The target is ferrous iron transport protein A from Planctomycetota.

Target sequence: MRFLRKVARMSSAISQTLPLELLATGEQGTVIEVDGDPNLVIRLEEIGLHSGVVVRMIQPGSPCILEINHQRYSFRFDESTQVFVDLTP

Starting antibody Fv, with the heavy (HC) and light (LC) variable domains each numbered sequentially: VH: EVQLVESGGGLVQPGGSLRLSCAASGFTFSDYDMHWVRQAPGKGLEWVASINPKAGVTYYADSVKGRFTISADTSKNTAYLQMNSLRAEDTAVYYCAREYKDDDKRPKDALDYWGQGTLVTVSS VL: DIQMTQSPSSLSASVGDRVTITCRASQDISSRLAWYQQKPGKAPKLLIYSASSLQSGVPSRFSGSRSGTDFTLTISSLQPEDFATYYCQQIDEIDGRITFGQGTKVEIK

Predicted structure:
């Protein structure tokens, strides 16, 4: 028990960056970077998916369902889109 | 065996309403996106609306936005299309279709099973 | 909106011919492209998904390919049961909007 609590506390102190599509159900992340085709990046930013925004994973997979600014969106990520987030405890 | 059965089509006057049903069997309904696609007589395929039944996320073609509502009842394994303010140009065979998944349950951006369609005729 | 421009609108061919149908996307859609066959009075049938993957139960004479935003359906040796209308289809990555090509009718010469 003490070891598991200590590991959990250390994990929460370390920022983790991962692809947005790898968030588990209910997890939140803060967007660090949106990279891809310039036209696609513009469209993502128009729906509010830009650096500094908090996103919540509603349904992982492809398509994944994300909550952004109290709205839900369906995304089909492939090689044309890379969104990176920092995990939010 | 995967099956999709549309019902609810018929003859209706302009401005009228119809509700289409798509009864699904042979798969875990809530795991698949469901789509309505229509085909006017002698014309090509036109996508109408889509729903993710688990999350309730919906999308609509511009031609039907504000008039049609797609919904799903996962307890009945059924998708619905509520069609209001019908117009002559809505006359078509309406298909429901399931979005394909492979063994790892990833969508392949294709519609692998289709119903046989239900005819909607909007005429004065 | 992503537009799919399919060509030709129709063609006439004989049994045994090699038939090629093309679809052009108005922007990059990666390999998110499917091909369907439809016979009169019937629902469409999935042939190819992910641009080049053959659906189970579809004869190997059907194939799909991609070059940038250009997609091709090929029937290597046309059979009597292949006279039908063919459609391409894409699903948008962000808004889930689906677009079909206008169709290509393959008729007996």
């Amino acid at each position: 028990m003490r070891f598991l609590r200590k590991v959990a506390r250390m994990s929460s102190a370390i920022s983790q960056t991962l692809p947005l599509e790898l968030l588990a159900t209910g997890e939140q992340g803060t967007v660090i970077e949106v990279d891809g085709d310039p036209n696609l990046v513009i469209r993502l930013e128009e729906i509010g998916l830009h650096s500094g925004v908090v996103v919540r994973m509603i349904q992982p997979g492809s398509p994944c369902i994300l909550e952004i600014n109290h709205q839900r969106y369906s995304f089909r990520f492939d090689e044309s889109t890379q969104v990176f987030v920092d995990l939010t405890p | 065996e995967v099956q999709l059965v549309e019902s609810g089509g018929g003859l209706v006057q302009p401005g009228g309403s119809l509700r289409l049903s798509c009864a699904a069997s042979g798969f875990t309904f809530s795991d698949y996106d469901m789509h309505w696609v229509r085909q006017a007589p002698g014309k090509g395929l036109e996508w109408v609306a889509s729903i993710n039944p688990k999350a309730g996320v919906t999308y609509y073609a511009d031609s039907v936005k504000g008039r049609f509502t797609i919904s799903a009842d996962t307890s009945k394994n059924t998708a619905y299309l509520q069609m209001n303010s019908l117009r002559a140009e809505d006359t078509a065979v309406y298909y429901c279709a399931r979005e394909y998944k492979d063994d790892d349950k990833r969508p392949k951006d294709a519609l692998d099973y289709w119903g046989q369609g239900t005819l909607v005729t909007v005429s004065s | 909106d992503i537009q799919m421009t399919q060509s030709p609108s129709s063609l006439s061919a004989s049994v045994g011919d090699r038939v090629t149908i093309t679809c052009r996307a108005s922007q990059d859609i990666s390999s998110r492209l499917a091909w369907y066959q439809q016979k009169p009075g019937k629902a469409p049938k999935l042939l190819i998904y992910s641009a080049s993957s053959l659906q189970s139960g579809v004869p190997s004479r059907f194939s799909g390919s991609r070059s940038g935003t250009d997609f091709t359906l090929t029937i290597s040796s046309l059979q009597p049961e292949d006279f039908a209308t063919y459609y391409c289809q894409q699903i948008d990555e962000i808004d889930g909007r689906i677009t079909f090509g206008q169709g290509t009718k393959v008729e007996i010469k």

All structures and outcomes here are computed predictions, and none has been tested experimentally.

Trial 1 introduced LC p.Ser30Asn in CDR-L1 and LC p.Gly96Phe in CDR-L3. The starting design had no reliable placement on the target, so neither old residue had known partners. The predicted verdict for binding was impairment. The variant also lacked a dependable pose. Replacing glycine with phenylalanine adds bulk and restricts the backbone, but the loss could not be assigned to either edit.

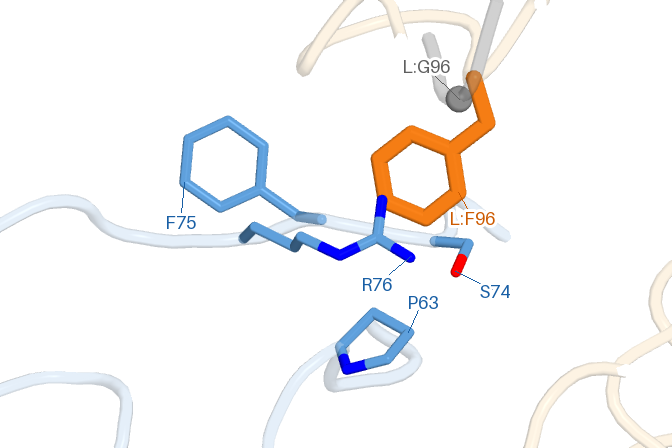
LC p.Gly96Phe is shown with target Pro63, Ser74, Phe75 and Arg76, the old side chain in gray, the new one in orange and the target's residues in blue. These views use one predicted model apiece and draw its polar contacts as dashes; some don't hold up in repeat predictions, and the text doesn't count them.

Trial 2 returned to the starting design with HC p.Ala55Ile, enlarging a CDR-H2 residue whose contacts were unknown. The variant was predicted to be a worse binder than the best design so far. Its placement remained uncertain, so no contact explained why the branched side chain fared worse than a methyl group.

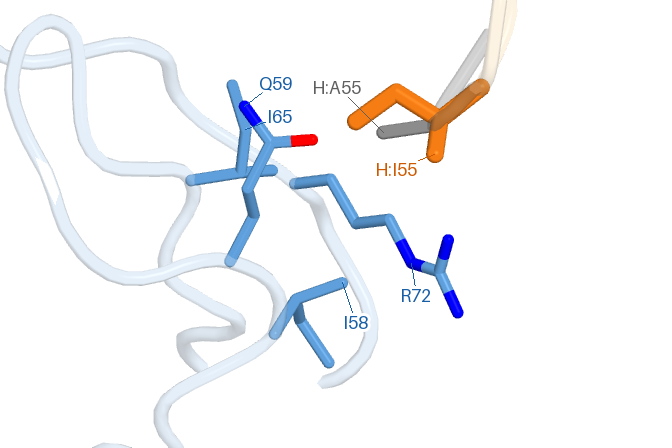
HC p.Ala55Ile is shown with target Ile58, Gln59, Ile65 and Arg72.

Trial 3 made HC p.Tyr59Leu, removing a ring and a hydroxyl from CDR-H2, again with no established partners. Predicted binding after the edit was worse than that of the starting design. No trustworthy pose emerged to show why.

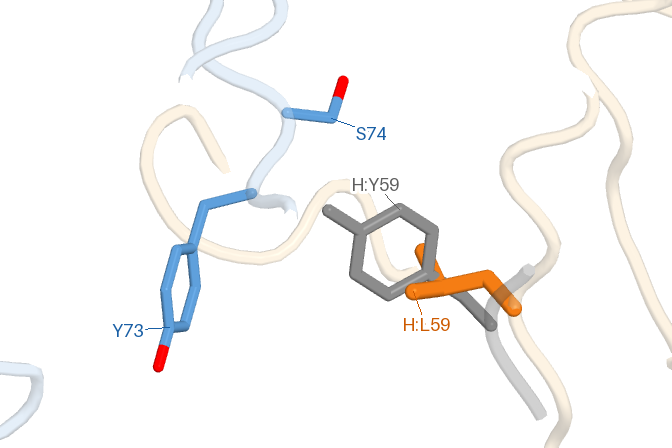
HC p.Tyr59Leu is shown with target Tyr73 and Ser74.

Trial 4 tested HC p.Val57Phe, exchanging a compact CDR-H2 side chain of unknown contacts for an aromatic one. In this mutant, modelled target binding was diminished. The binding mode stayed unresolved, and the added hydrophobic surface brought no evident benefit.

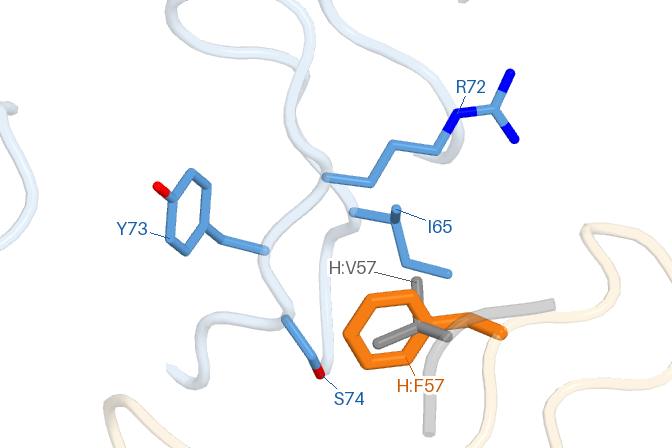
HC p.Val57Phe is shown with target Ile65, Arg72, Tyr73 and Ser74.

Trial 5 combined HC p.Pro107Asp in CDR-H3 with LC p.Ile94Met in CDR-L3, neither at a position with defined contacts. Against the starting design, the pair was predicted to lose on binding. The model still could not place the antibody. Both edits increased flexibility, which may have been costly.

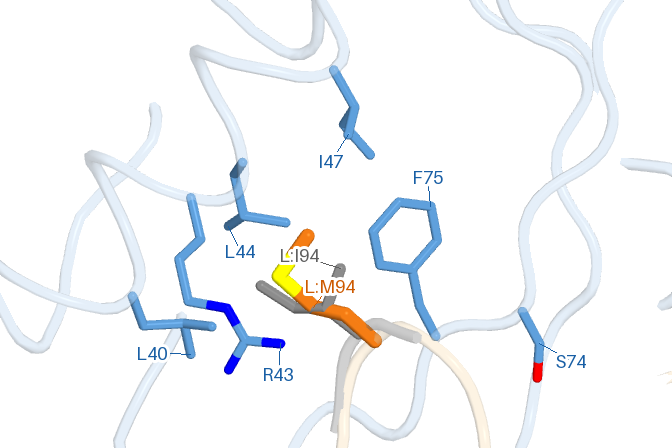
LC p.Ile94Met is shown with target Leu40, Arg43, Leu44 and Phe75.

Trial 6 changed neighbors in CDR-L3, whose partners were likewise unknown, with LC p.Glu93Leu and LC p.Ile94Trp. This binder was a weaker predicted hit than the starting design. Dropping a charge and enlarging a hydrophobic side chain produced no settled pose, and the starting design remained the best design so far.

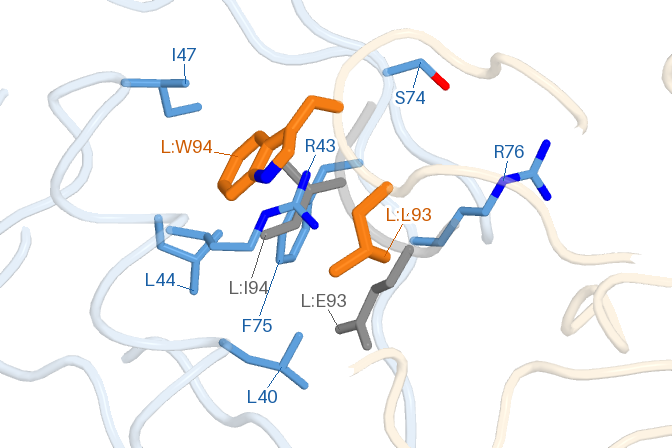
LC p.Glu93Leu and LC p.Ile94Trp are shown with target Leu40, Arg43, Leu44, Phe75 and Arg76.

Trial 7 paired HC p.Lys105Arg in CDR-H3 with LC p.Ser30Arg in CDR-L1, where the old residues had no assignable contacts. The predicted verdict for binding was improvement, and both edits were carried forward. A credible pose now appeared. LC Arg30 lay against target Asp78, formed a salt bridge with it and hydrogen-bonded to target Ser80, while HC Arg105 grazed target Glu21 and Leu22. Arginine's long reach and positive charge plausibly suited these acidic patches, although neither edit was tested alone.

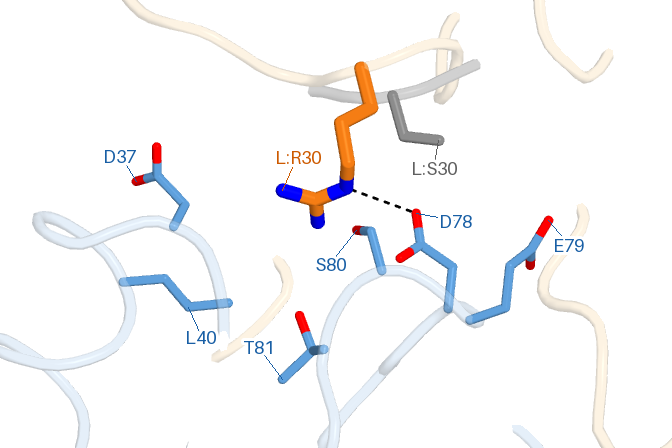
LC p.Ser30Arg is shown with target Asp37, Asp78, Glu79 and Ser80.

Trial 8 made HC p.Asn52Arg. This CDR-H2 asparagine had hydrogen-bonded to target Gln59 and rested against target Ile65, both in strands. The variant was predicted to be a far worse binder than the best design so far. The defined pose vanished. A short, neutral amide could donate and accept hydrogen bonds at close range, whereas arginine was probably too long for the site and placed a charge beside a hydrophobic residue.

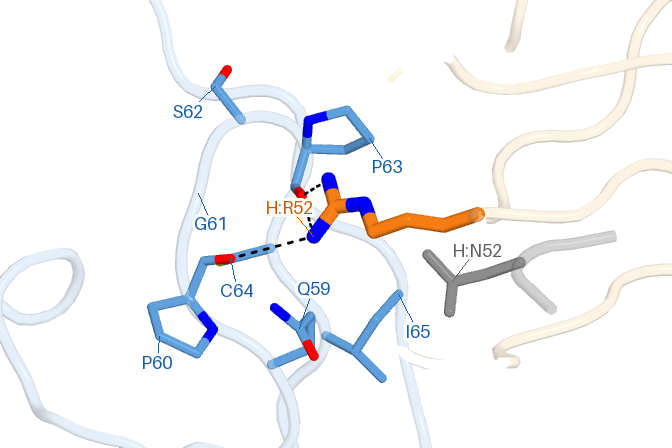
HC p.Asn52Arg is shown with target Gln59, Pro63 and Ile65.

Trial 9 combined HC p.Asn52Lys, at the same contact with target Gln59 and Ile65, with HC p.Asp109Ser, at a CDR-H3 residue that had only brushed target Arg76. Predicted binding was far worse than that of the best design so far. Again the antibody could not be placed reliably. The preceding trial made a long cation at HC 52 the likelier cause, though the serine may have contributed.

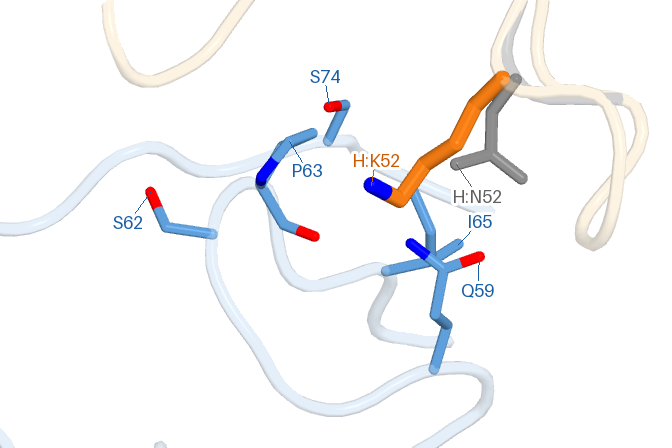
HC p.Asn52Lys, laid onto the earlier design's pose, is shown with target Gln59, Pro63, Ile65 and Ser74.

Trial 10 introduced HC p.Val57Thr and LC p.Asp28Glu. The valine had nestled against target Ile65 and Arg72, while the CDR-L1 aspartate had no consistent partner. In the double mutant, modelled binding was diminished. The pose became uncertain. Threonine keeps valine's shape but trades a methyl for a hydroxyl, so a spoiled nonpolar contact was a reasonable, though unisolated, explanation.

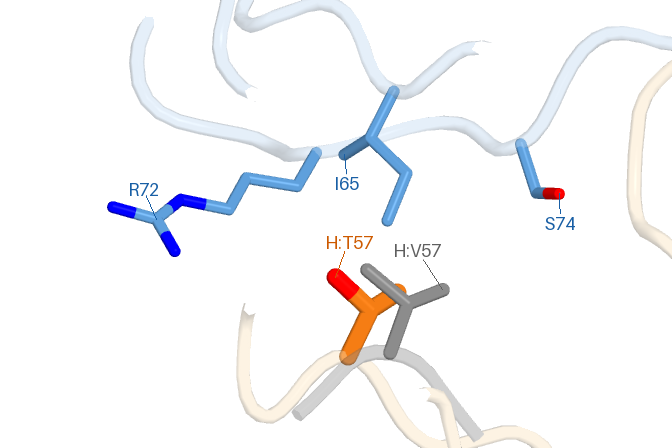
HC p.Val57Thr is shown with target Ile65, Arg72 and Ser74.

Trial 11 made HC p.His35Arg in CDR-H1 and LC p.Asp92Trp in CDR-L3. The histidine had lightly touched target Arg76, and the aspartate had formed a salt bridge with target Arg43. Against the best design so far, the pair was predicted to lose on binding. No reliable pose survived. One edit brought positive charge near an arginine and the other removed an arginine's acidic partner, so either could have been responsible.

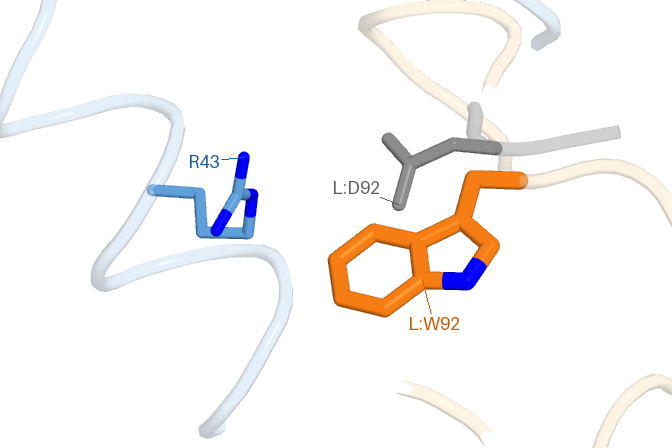
LC p.Asp92Trp is shown with target Arg43.

Trial 12 altered CDR-H2 with HC p.Lys54Gly and HC p.Tyr59His. The lysine had skimmed target Gln59, and the tyrosine had leaned on target Ser74 and hydrogen-bonded to its backbone. This binder was a much stronger predicted hit than the best design so far, and it took that place. HC Gly54 still only skimmed target Gln59, and HC His59 kept no regular contact.

The gains lay elsewhere. The HC Ser30 backbone and HC Lys101 both hydrogen-bonded to target Gln59, and the lysine also reached the backbone of target Pro60. LC Glu93 no longer sat close to the like-charged target Asp78, although HC Pro107 lost touch with target Ser62 and LC Arg30 with target Ser80. The smaller residues may together have let the antibody settle differently, but shrinking HC 59 was not a general remedy, given the earlier result with leucine.

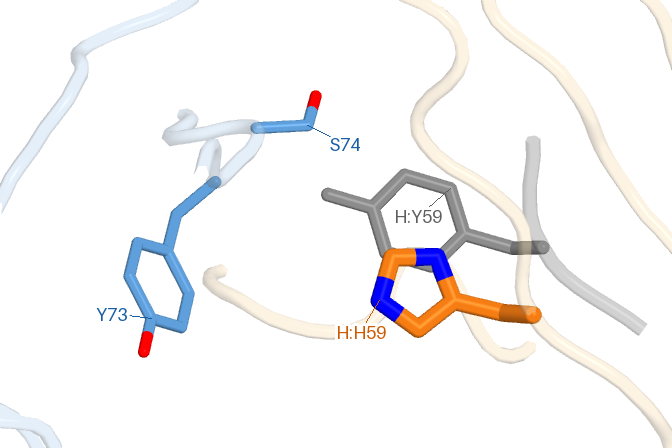
HC p.Tyr59His is shown with target Tyr73 and Ser74.

Trial 13 tested HC p.Pro107Asn. The proline had sat against the target loop residues Arg76, Phe77 and Asp78. The predicted verdict for binding was severe impairment. The asparagine instead met target Ser62 and Pro63, with a main-chain hydrogen bond to Ser62. HC Asp109 gained a salt bridge with target Arg76, but the bonds from HC Ser30 and Lys101 to target Gln59 and Pro60 disappeared. The proline ring probably both filled its site and held CDR-H3 in shape, consistent with the earlier loss when aspartate was tried here in a pair.

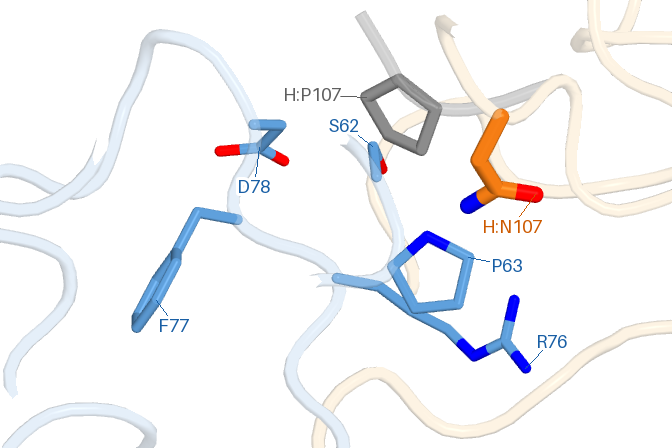
HC p.Pro107Asn is shown with target Ser62, Pro63, Arg76, Phe77 and Asp78.

Trial 14 made HC p.Asp33Asn in CDR-H1, where the aspartate had a hydrogen bond to target Ser74 and a salt bridge with target Arg76. The variant was predicted to be a better binder than the best design so far and was kept. Asparagine retained the hydrogen bond and gave up the salt bridge. LC Arg30 regained target Ser80, while HC Lys101 lost a bond to the backbone of target Pro63. A neutral amide may have been cheaper to strip of water than a carboxylate, since a salt bridge does not always repay the cost of burying its charges.

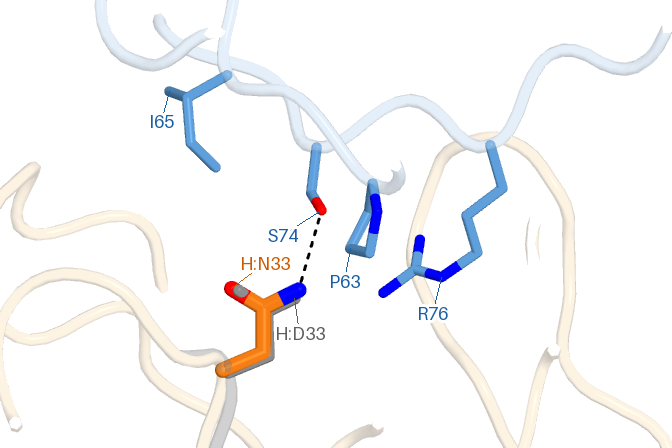
HC p.Asp33Asn is shown with target Pro63, Ile65, Ser74 and Arg76.

Trial 15 paired HC p.Arg106Lys with LC p.Glu93Pro. The CDR-H3 arginine had made only glancing contact with target Ser62. The glutamate had touched target Leu40, formed a salt bridge with target Arg43 and shared a main-chain hydrogen bond with target Arg76. Predicted binding was better than that of the best design so far, and both edits were retained.

HC Lys106 remained peripheral. LC Pro93 lost the salt bridge but kept the main-chain bond and fitted against target Leu40 and Arg76. HC Val57 added contact with target Tyr73, and HC Glu99 with target Pro63. Meanwhile HC Lys101 let go of target Gln59, LC Arg30 lost its bonds to target Asp78 and Ser80, and HC Asp109 came near the like-charged Asp78. Proline may have stiffened CDR-L3 in a useful shape, but its contribution was not separated from the lysine's.

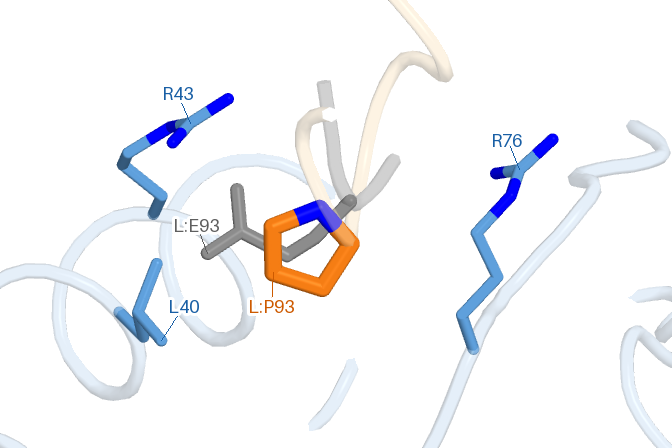
LC p.Glu93Pro is shown with target Leu40, Arg43 and Arg76.

Trial 16 combined HC p.Asn52Trp, at the contact with target Gln59 and Ile65, with LC p.Pro93Leu, at the contact with target Leu40 and Arg76. In this mutant, modelled binding was greatly diminished. The tryptophan covered target Pro63, Ile65 and Ser74 but made no bond to Gln59. The leucine kept proline's contacts and added target Asp78. Despite other gains, including a salt bridge from HC Asp109 to target Arg76, the hydrogen bonds from HC Ser30 and Asn33 were lost. Bulk at HC 52 probably disturbed the polar network, though leucine at LC 93 had also appeared in an earlier losing pair.

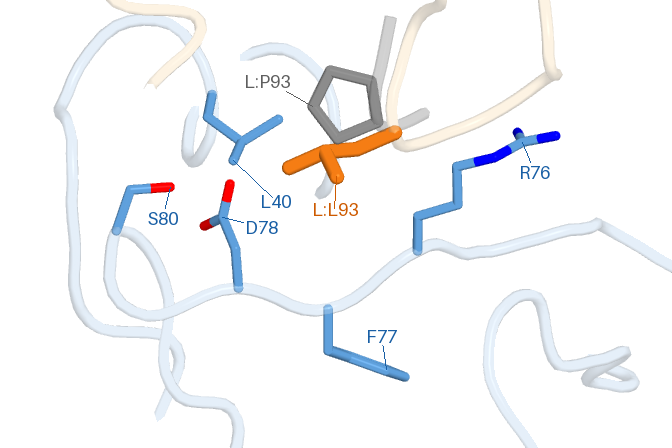
LC p.Pro93Leu is shown with target Leu40, Arg76, Phe77 and Asp78.

Trial 17 made HC p.Val57Glu, replacing a side chain that had lain against target Ile65, Arg72 and Tyr73. Against the best design so far, it was predicted to lose on binding. Glutamate kept Tyr73 and hydrogen-bonded to the side chain and backbone of target Ser74, but left Ile65 and Arg72. HC Ser30 and Asn52 lost their bonds to target Gln59, while HC Lys101 regained one. Taken with the phenylalanine and threonine variants, this suggested a site suited to a small nonpolar residue.

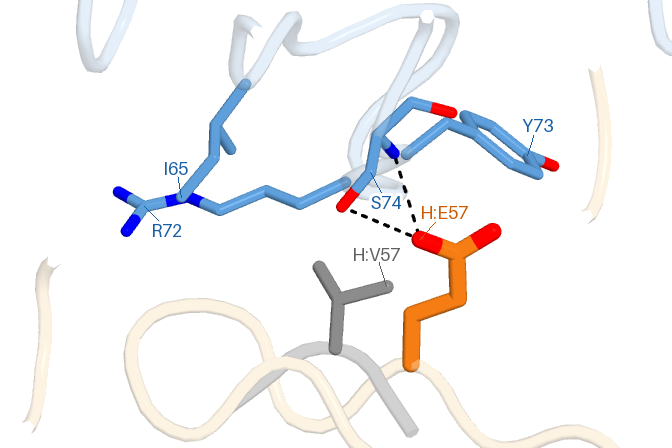
HC p.Val57Glu is shown with target Ile65, Arg72, Tyr73 and Ser74.

The best design overall came from trial 15, with a confidently modelled interface and far better predicted binding than the start. It carried HC p.Asp33Asn, p.Lys54Gly, p.Tyr59His, p.Lys105Arg and p.Arg106Lys, together with LC p.Ser30Arg and p.Glu93Pro.

Final sequence: VH: EVQLVESGGGLVQPGGSLRLSCAASGFTFSDYNMHWVRQAPGKGLEWVASINPGAGVTHYADSVKGRFTISADTSKNTAYLQMNSLRAEDTAVYYCAREYKDDDRKPKDALDYWGQGTLVTVSS VL: DIQMTQSPSSLSASVGDRVTITCRASQDIRSRLAWYQQKPGKAPKLLIYSASSLQSGVPSRFSGSRSGTDFTLTISSLQPEDFATYYCQQIDPIDGRITFGQGTKVEIK

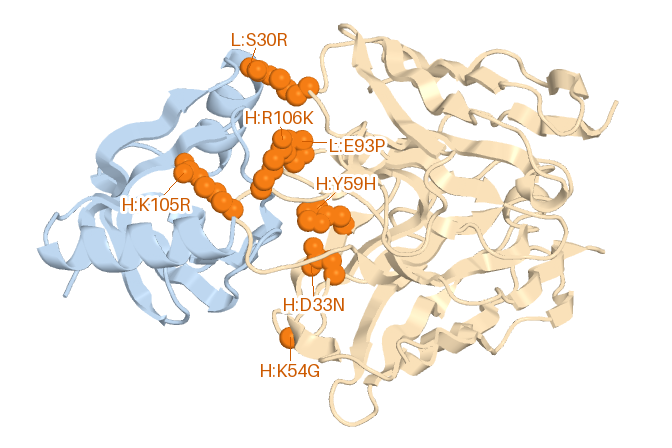
The whole final complex is shown with the target in pale blue, the binder in pale orange and the side chains that differ from the start as orange spheres.

Along the target's strands, the predictions favored compact residues: neutral amides at HC 52 and HC 33 for target Gln59 and Ser74, and small nonpolar side chains at HC 55 and HC 57 against target Ile65. Prolines at HC 107 and LC 93 flanked target Arg76, and LC Ile94 covered the patch formed by target Leu40, Arg43, Leu44 and Phe75. HC Lys101 and Asp102 held the backbone of the target's Pro60 to Ser62 loop.

Complementary charges completed the favored model. HC Arg105 paired with target Glu21, LC Arg30 with target Asp37, and LC Arg32 with target Asp78, while HC Glu99 met target Arg76, and LC Asp92 and Asp95 met target Arg43. Many of these contacts were never probed individually. The predictions argued against long or bulky residues at HC 52, polar or aromatic ones at HC 57 and replacing the proline at HC 107, and against assuming that an extra salt bridge or hydrogen bond would outweigh a disturbed fit.